A tryptophan flanked by arginine, lysine and leucine side chains marked the site on the target, a DUF433 domain-containing protein. The binder was a 73-residue minibinder. Every structure and binding outcome here came from prediction, not measurement.

Target sequence: MEATMSTTAVDVGSLVVRSARVVGGKPCLRGHRVPVHRIAGWWRLGLSLEEIGEKVPSLGPAEIHAALAYYHLNRAEIEGYLEEDREALGSVAASDRSA

Starting binder: NRFSRREFTKEIYILIIIIYFFLLDLVETFSDIAILIKDGSEKSEVENVIKYAIHLIKEIRKDAKKLEEELKQ

Folding the sequences together gives this model.
Amino acid sequence: MEATMSTTAVDVGSLVVRSARVVGGKPCLRGHRVPVHRIAGWWRLGLSLEEIGEKVPSLGPAEIHAALAYYHLNRAEIEGYLEEDREALGSVAASDRSA
Amino acid sequence: NRFSRREFTKEIYILIIIIYFFLLDLVETFSDIAILIKDGSEKSEVENVIKYAIHLIKEIRKDAKKLEEELKQ
């Protein structure tokens, strides 16, 4: 069998990155300043993936799914950032979607 | 009826939270701008982050207008 093109697939993990200069080094979508915890926060409010995409039109479905996958795999971390958001806003934290 | 009293209240609550999320992101974005300037980053990189801040401001204005309309009902 000739050499295959099996290595041309996009690495989904590469869609989530950290940079000290972007949102204090918190996980964000590559090429965007949108943190994973923002996507997770909207999802926990009950927004659909379509509604989330409408809030950040530059993101495609792949980025939104990658953020949610990162959230579900790193729940304690991301929920910690959501708690920081809640503390910053006082008592306006939205409904909680249980895991 | 398209909107019940519970759904109308829920929609207003969700809009308020969405606006607050954008406001938090705006504050963070200006913090990032300050860091970039302090670090001597390229002018074009700072300008791109400012463009993102402007986008957040536009989204806040849009959602605030929606909130105003919902409160009239």
């Amino acid at each position: 069998m000739e050499a295959t093109m099996s290595t041309t697939a996009v690495d989904v993990g590469s869609l989530v990155v950290r940079s000290a200069r972007v949102v204090g080094g918190k996980p964000c979508l590559r090429g965007h300043r949108v943190p994973v915890h923002r996507i997770a926060g909207w999802w926990r409010l009950g927004l659909s993936l379509e509604e989330i995409g409408e809030k950040v039109p530059s993101l495609g479905p792949a980025e939104i799914h990658a953020a949610l996958a990162y959230y579900h795999l790193n729940r304690a971390e991301i929920e910690g950032y959501l708690e920081e958001d809640r503390e910053a806003l006082g008592s306006v934290a939205a409904s909680d979607r249980s895991a | 009826n398209r909107f019940s009293r519970r759904e109308f209240t829920k929609e207003i609550y969700i809009l308020i939270i969405i606006i607050y999320f954008f406001l938090l992101d705006l504050v963070e974005t200006f913090s990032d701008i300050a860091i970039l300037i302090k670090d001597g980053s390229e002018k074009s990189e700072v300008e791109n982050v400012i463009k993102y801040a402007i986008h957040l401001i536009k989204e806040i204005r849009k959602d605030a207008k929606k909130l105003e309309e919902e409160l009239k009902q």

That tryptophan, target Trp42, lay against Phe21 and Phe22 of the binder's first helix. Further along the helix, binder Asp25, Asp32 and Asp39 formed salt bridges with target Arg38, Arg33 and Arg21, respectively. The binder's second helix met target Arg33 and Lys55. Each round modified the incumbent, the best design so far, and was judged against it.

## Round 1: F22Y

The F22Y variant was predicted to bind the target less tightly than the starting design, which remained the incumbent. Binder Phe22 had rested against target Trp42 and Lys55, whereas tyrosine only grazed them. The added hydroxyl may have been hard to accommodate between the indole ring and the lysine's hydrocarbon stem.

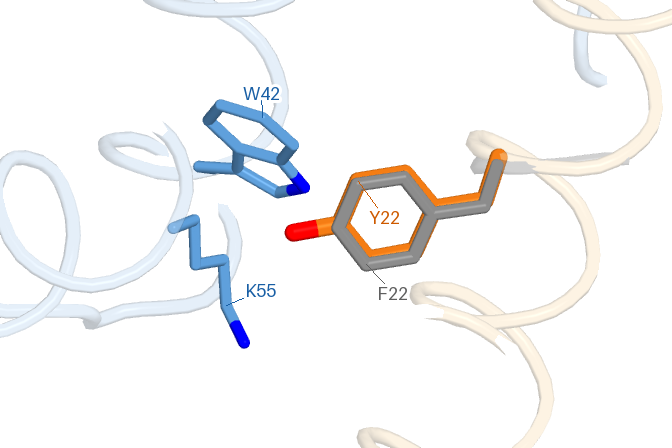
F22Y beside target Trp42 and Lys55, with the old side chain in gray, the new one in orange and target residues in blue. Dashes in these pictures mark polar contacts in a single prediction; the text goes by what most predictions agree on, which may be fewer bonds.

## Round 2: D25Y

With D25Y in the first helix, predicted binding went down sharply, and the substitution was dropped. Binder Asp25 had lain against target Arg38 in a salt bridge, while the tyrosine could not be placed reliably. Lost charge and added bulk were plausible causes, though the uncertain geometry could confirm neither.

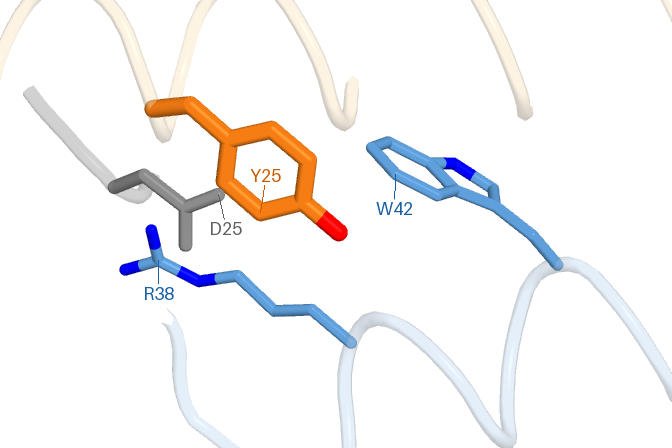
D25Y with target Arg38 and Trp42.

## Round 3: V49A

V49A, in the second helix, gave a gain in predicted affinity and became part of the incumbent. Alanine touched target Arg33, as valine had. Elsewhere, binder Tyr52 gained contact with target Val34, and binder Asp32 stopped packing against target Arg33 but kept their salt bridge. The smaller side chain may have let the helix settle more comfortably against this target loop.

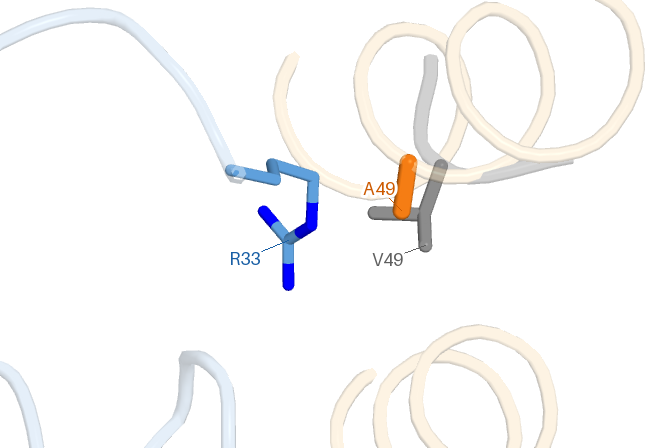
V49A with target Arg33.

## Round 4: F21D

F21D probably made little difference to modelled binding, and the incumbent stood. Binder Phe21 had covered target Arg38, Gly41, Trp42, Leu45 and Asp85. Aspartate still touched target Arg38 and Trp42, formed salt bridges with Arg38 and Arg86, and hydrogen-bonded to Trp42, but sat near the like charge of Asp85.

Binder Tyr20 also lost hold of target Ala88, binder His55 met target Pro57, and binder Lys66 approached the similarly charged target Lys55. The new polar interactions seemed roughly to offset the lost packing and added repulsion.

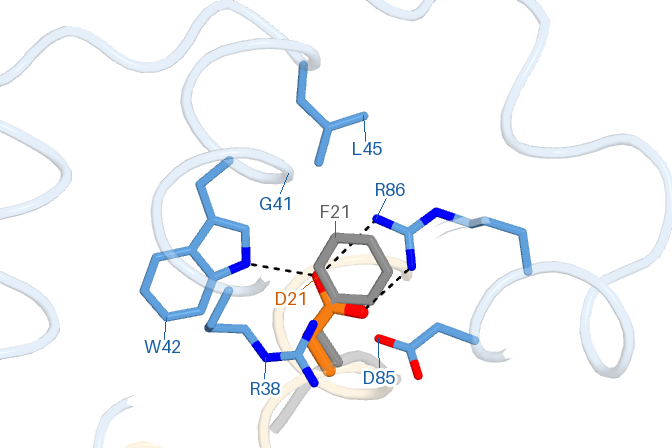
F21D with target Arg38, Gly41, Trp42, Leu45, Asp85 and Arg86.

## Round 5: D39K and N48M

The complex carrying D39K and N48M was predicted to be far weaker than the incumbent's, and neither substitution was kept. In the first helix, binder Asp39 had formed a salt bridge with target Arg21, which lysine scarcely reached. In the second, binder Asn48 had brushed target Arg33, and methionine made only glancing contact with target Gly31 and Arg33. Charge reversal beside an arginine was a plausible cost, but the two effects could not be separated.

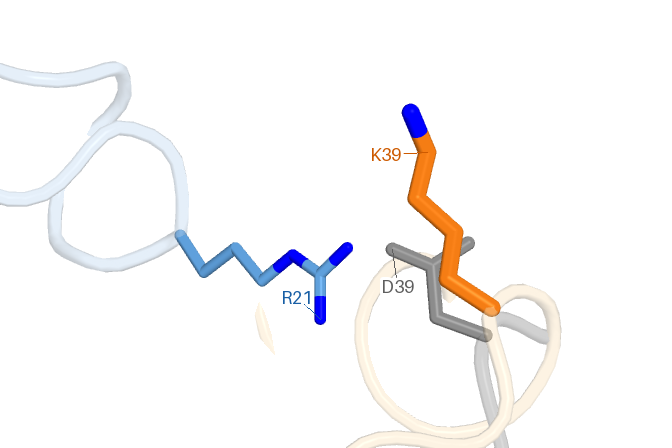
D39K with target Arg21.

## Round 6: H55W

Making H55W in the second helix lowered predicted binding, so histidine stayed. Binder His55 had hydrogen-bonded to the backbone of target Lys55, and tryptophan traded that bond for contact with target Val56. Binder Phe21 also lost its packing against target Gly41 and Leu45, as did binder Asp25 against target Arg38. The larger ring may have nudged the first helix out of place.

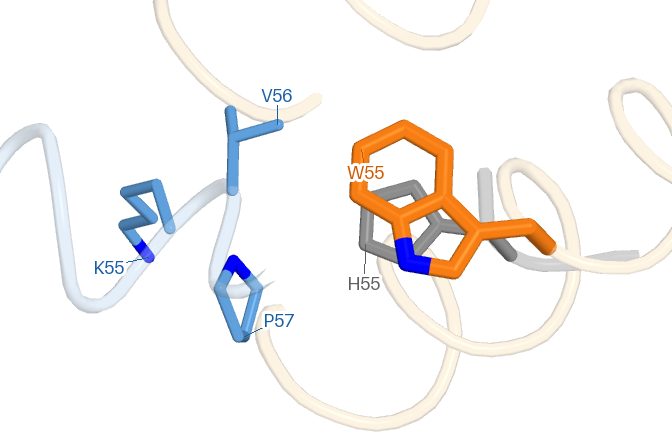
H55W with target Lys55, Val56 and Pro57.

## Round 7: A49L

A49L brought a large loss of predicted affinity and was discarded. Binder Ala49 had sat against target Arg33, but the leucine had no dependable modelled position from which to read contacts. Taken with alanine's advantage over valine, the result suggested that there was little room here.

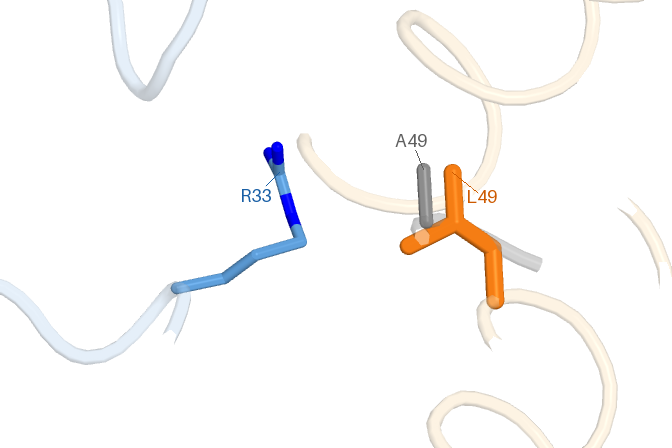
A49L with target Arg33.

## Round 8: E45T

E45T, in the second helix, was expected to impair binding and was not kept. Binder Glu45 had lightly touched target Arg21, while threonine found no consistent partner. Binder Tyr20 lost its hydrogen bond to target Ala88, and binder Lys66 came near the positive charge of target Lys55. Even a loosely placed glutamate may have offered useful attraction to the arginine.

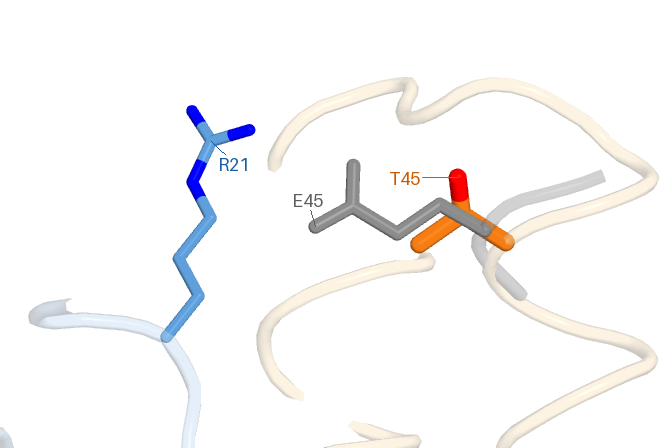
E45T with target Arg21.

## Round 9: Y20Q

The Y20Q variant was predicted to bind more tightly than the incumbent and replaced it. In the first helix, binder Tyr20 had leaned on target Ala88 and Leu89 and hydrogen-bonded to the Ala88 backbone. Glutamine kept only the Leu89 contact, but binder Leu24 now reached that target leucine too. Closer nonpolar packing may have been worth more than the lost hydrogen bond.

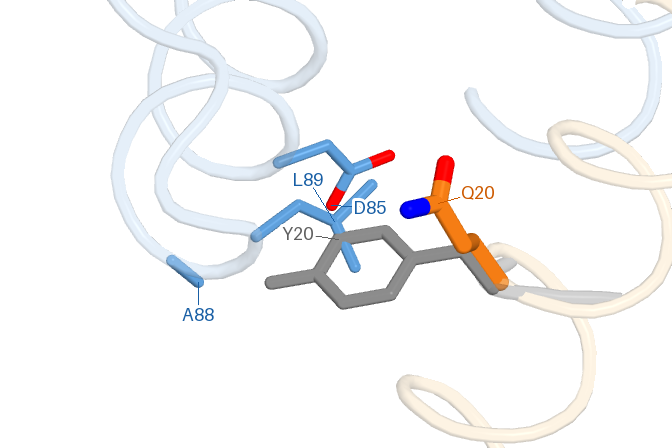
Y20Q with target Asp85, Ala88 and Leu89.

## Round 10: N48D

With N48D, predicted binding stayed about level, and asparagine was retained. Binder Asn48 had no lasting target contact in this incumbent, and aspartate only skimmed target Arg33. The position was apparently too peripheral for a complementary charge to add much.

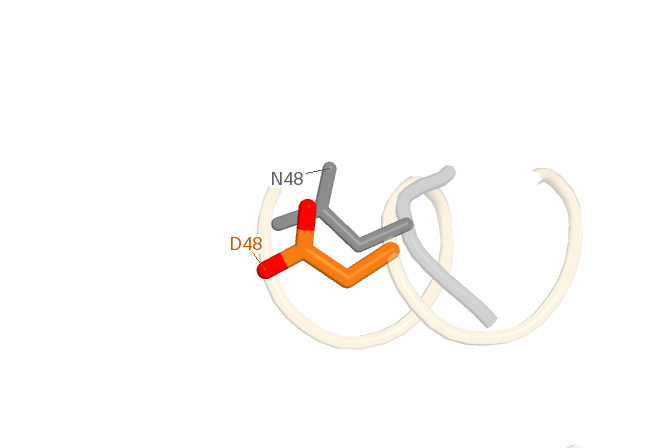
N48D, with no target residue near enough to be drawn.

## Round 11: D32E

D32E, in the first helix, led to a steep loss of predicted affinity and was rejected. Binder Asp32 had touched target Val22, hydrogen-bonded to the backbone of Val23 and formed a salt bridge with Arg33. Glutamate did all the same things, so the contacts did not explain the loss. Its extra methylene may have made that arrangement strained.

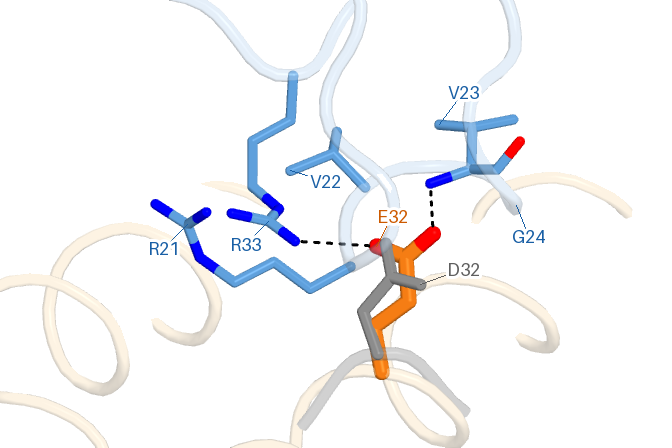
D32E with target Arg21, Val22, Val23, Gly24 and Arg33.

## Round 12: E45F

E45F probably weakened binding, according to the prediction, and glutamate stayed. Binder Glu45 had been at the fringe of target Arg21 and Arg33, while phenylalanine grazed Arg33 alone. As with threonine, the likely cost was the removal of a negative charge near arginines, and the ring found no substantial packing in return.

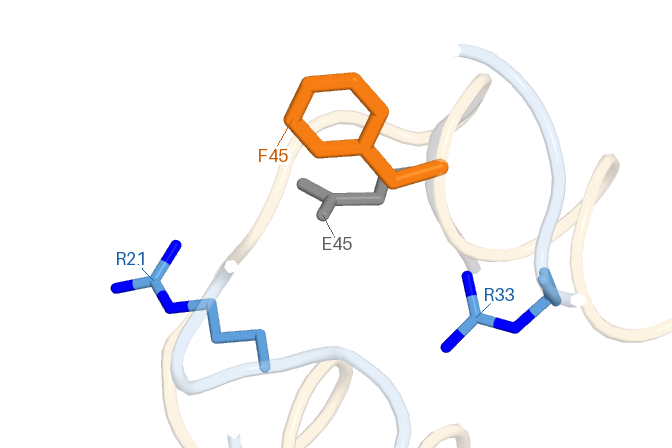
E45F with target Arg21 and Arg33.

## Round 13: E28Y

The E28Y complex was computed to be less tight than the incumbent's, and the variant was set aside. Binder Glu28, in the first helix, had rested on target Val23, and so did tyrosine. The contacts left the result unexplained, although an acid may simply have suited this arginine-rich surface better.

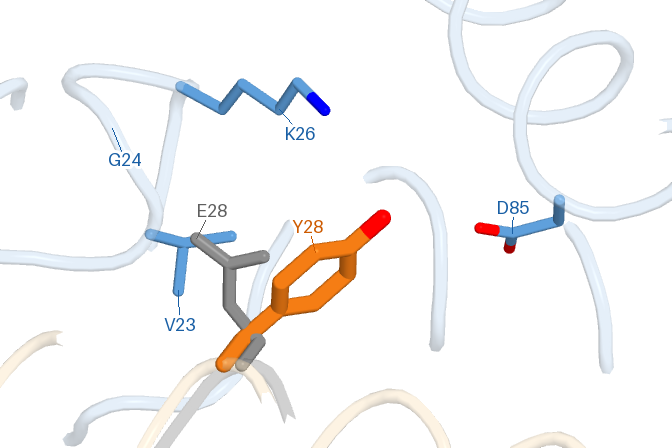
E28Y with target Val23, Gly24, Lys26 and Asp85.

## Round 14: S41A and Y52W

When S41A and Y52W were made together, predicted binding went up, and both were carried forward. At position 41, in the binder's loop, serine and alanine alike hardly met target Arg21. In the second helix, binder Trp52 kept the tyrosine's contacts with target Arg33 and Val34 and extended to Val56. The broader ring offered a plausible explanation, but neither substitution was tested alone, so the gain belonged to the pair.

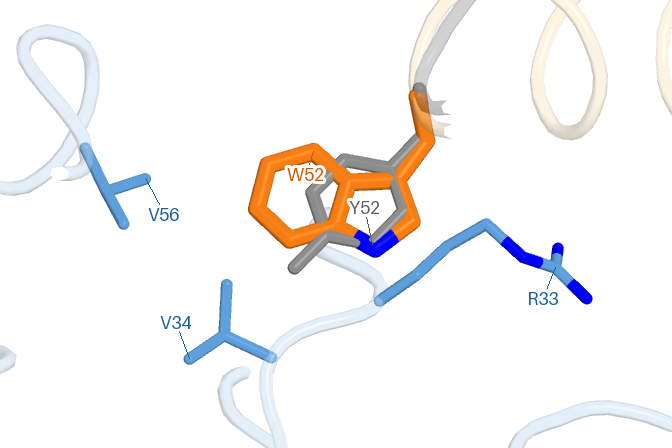
Y52W with target Arg33, Val34 and Val56.

## Round 15: F21D and A49M

F21D with A49M produced a large drop in predicted affinity, leaving the incumbent in place. Binder Asp21 again gave up target Gly41 and Leu45 for salt bridges with Arg38 and Arg86 and a hydrogen bond to Trp42, while lying near the negative Asp85. Binder Met49 touched target Arg33, as alanine had.

Binder Asp25, Asp32 and Leu36 lost their packing against target Arg38, Val22 and Arg21, respectively, while binder Glu59 and Asp63 engaged target Lys55, as if the binder had shifted. Crowding at position 49 would fit the earlier leucine result and the near-neutral F21D. However, F21D had been tested alone only on an older incumbent, so the cause remained uncertain.

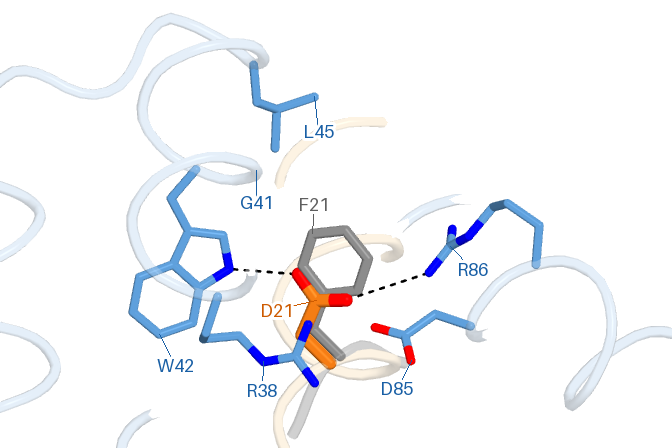
F21D with target Arg38, Gly41, Trp42, Leu45, Asp85 and Arg86.

## Round 16: D32Y and E45Y

D32Y and E45Y together were expected to impair binding severely, and both were dropped. Binder Tyr32 lay against target Arg21 and Arg33, without the aspartate's Val22 contact, Val23 backbone hydrogen bond or Arg33 salt bridge. Binder Glu45 had by now formed a salt bridge with target Arg21, whereas Tyr45 made no stable contact.

Binder Glu28 took over the bonds to target Val23 and Arg33, and binder Asp63 paired with target Lys55, but binder Leu36 and Ala49 came away from target Arg21 and Arg33, respectively. The rearrangement apparently could not make up for removing both acids.

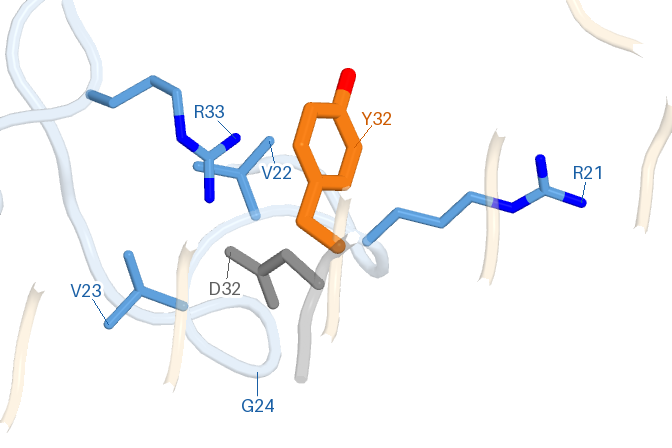
D32Y with target Arg21, Val22, Val23, Gly24 and Arg33.

## Round 17: D32E

The D32E variant, now built on the design carrying Ala41 and Trp52, was predicted to bind less tightly than the incumbent and was not kept. Glutamate again reproduced the aspartate's interactions with target Val22, Val23 and Arg33, leaving no visible cause. The loss was milder than in round 11, but its recurrence suggested a preference for the shorter acid.

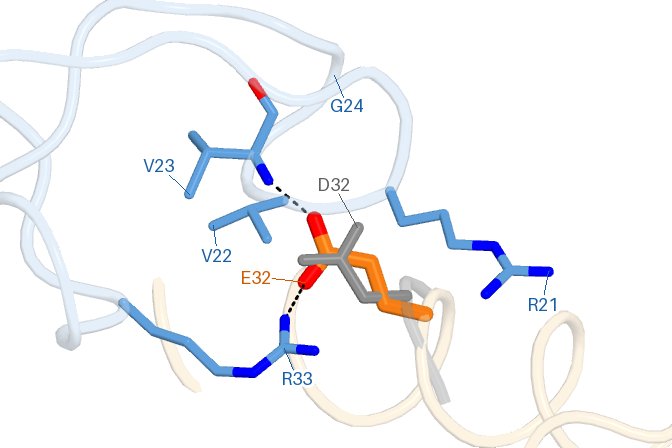
D32E with target Arg21, Val22, Val23, Gly24 and Arg33.

## The resulting design and the target's preferences

The best design overall came from round 14 and carried Y20Q, S41A, V49A and Y52W. It was predicted to bind far better than the starting binder, and its interface was modelled with confidence.

Final binder: NRFSRREFTKEIYILIIIIQFFLLDLVETFSDIAILIKDGAEKSEVENAIKWAIHLIKEIRKDAKKLEEELKQ

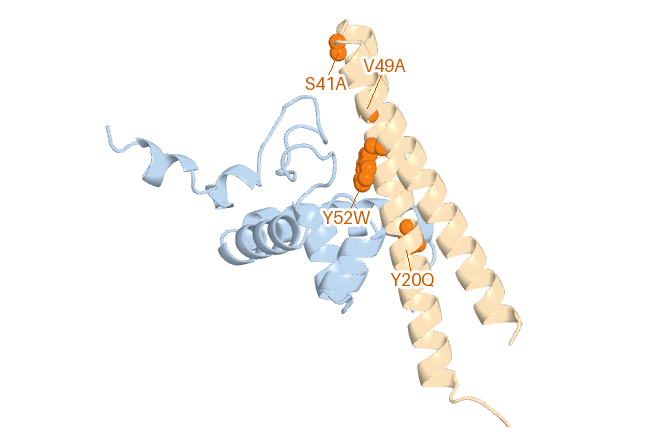
The whole final complex, with the target in pale blue, the binder in pale orange and side chains that differ from the start as orange spheres.

The predictions favored a binder that combined nonpolar packing around target Trp42 with acids facing the target's arginines. In the first helix, binder Ile17, Ile18, Phe21 and Phe22 covered the patch around target Trp42, Leu45, Leu47 and Lys55, although aspartate did about as well at position 21 when tried alone. Binder Gln20, preferred to tyrosine, joined Leu24 against target Leu89. Binder Asp25, Asp32 and Glu45 paired with target Arg38, Arg33 and Arg21, respectively, supported by binder Glu28 on target Val23 and binder Leu36 on target Arg21.

In the binder's second helix, the predictions favored a small alanine at 49, a histidine at 55 that could hydrogen-bond to the target backbone, and a broad tryptophan at 52, at least alongside Ala41. They disfavored larger side chains at binder positions 49 and 55, a ring hydroxyl at 22, and replacement of the acids at 25, 28 or 45 with the uncharged residues tried. Lysine at 39 was suspect, though tested only in a pair. At position 32 they favored aspartate specifically, since even glutamate, with the same charge and contacts, lowered predicted affinity.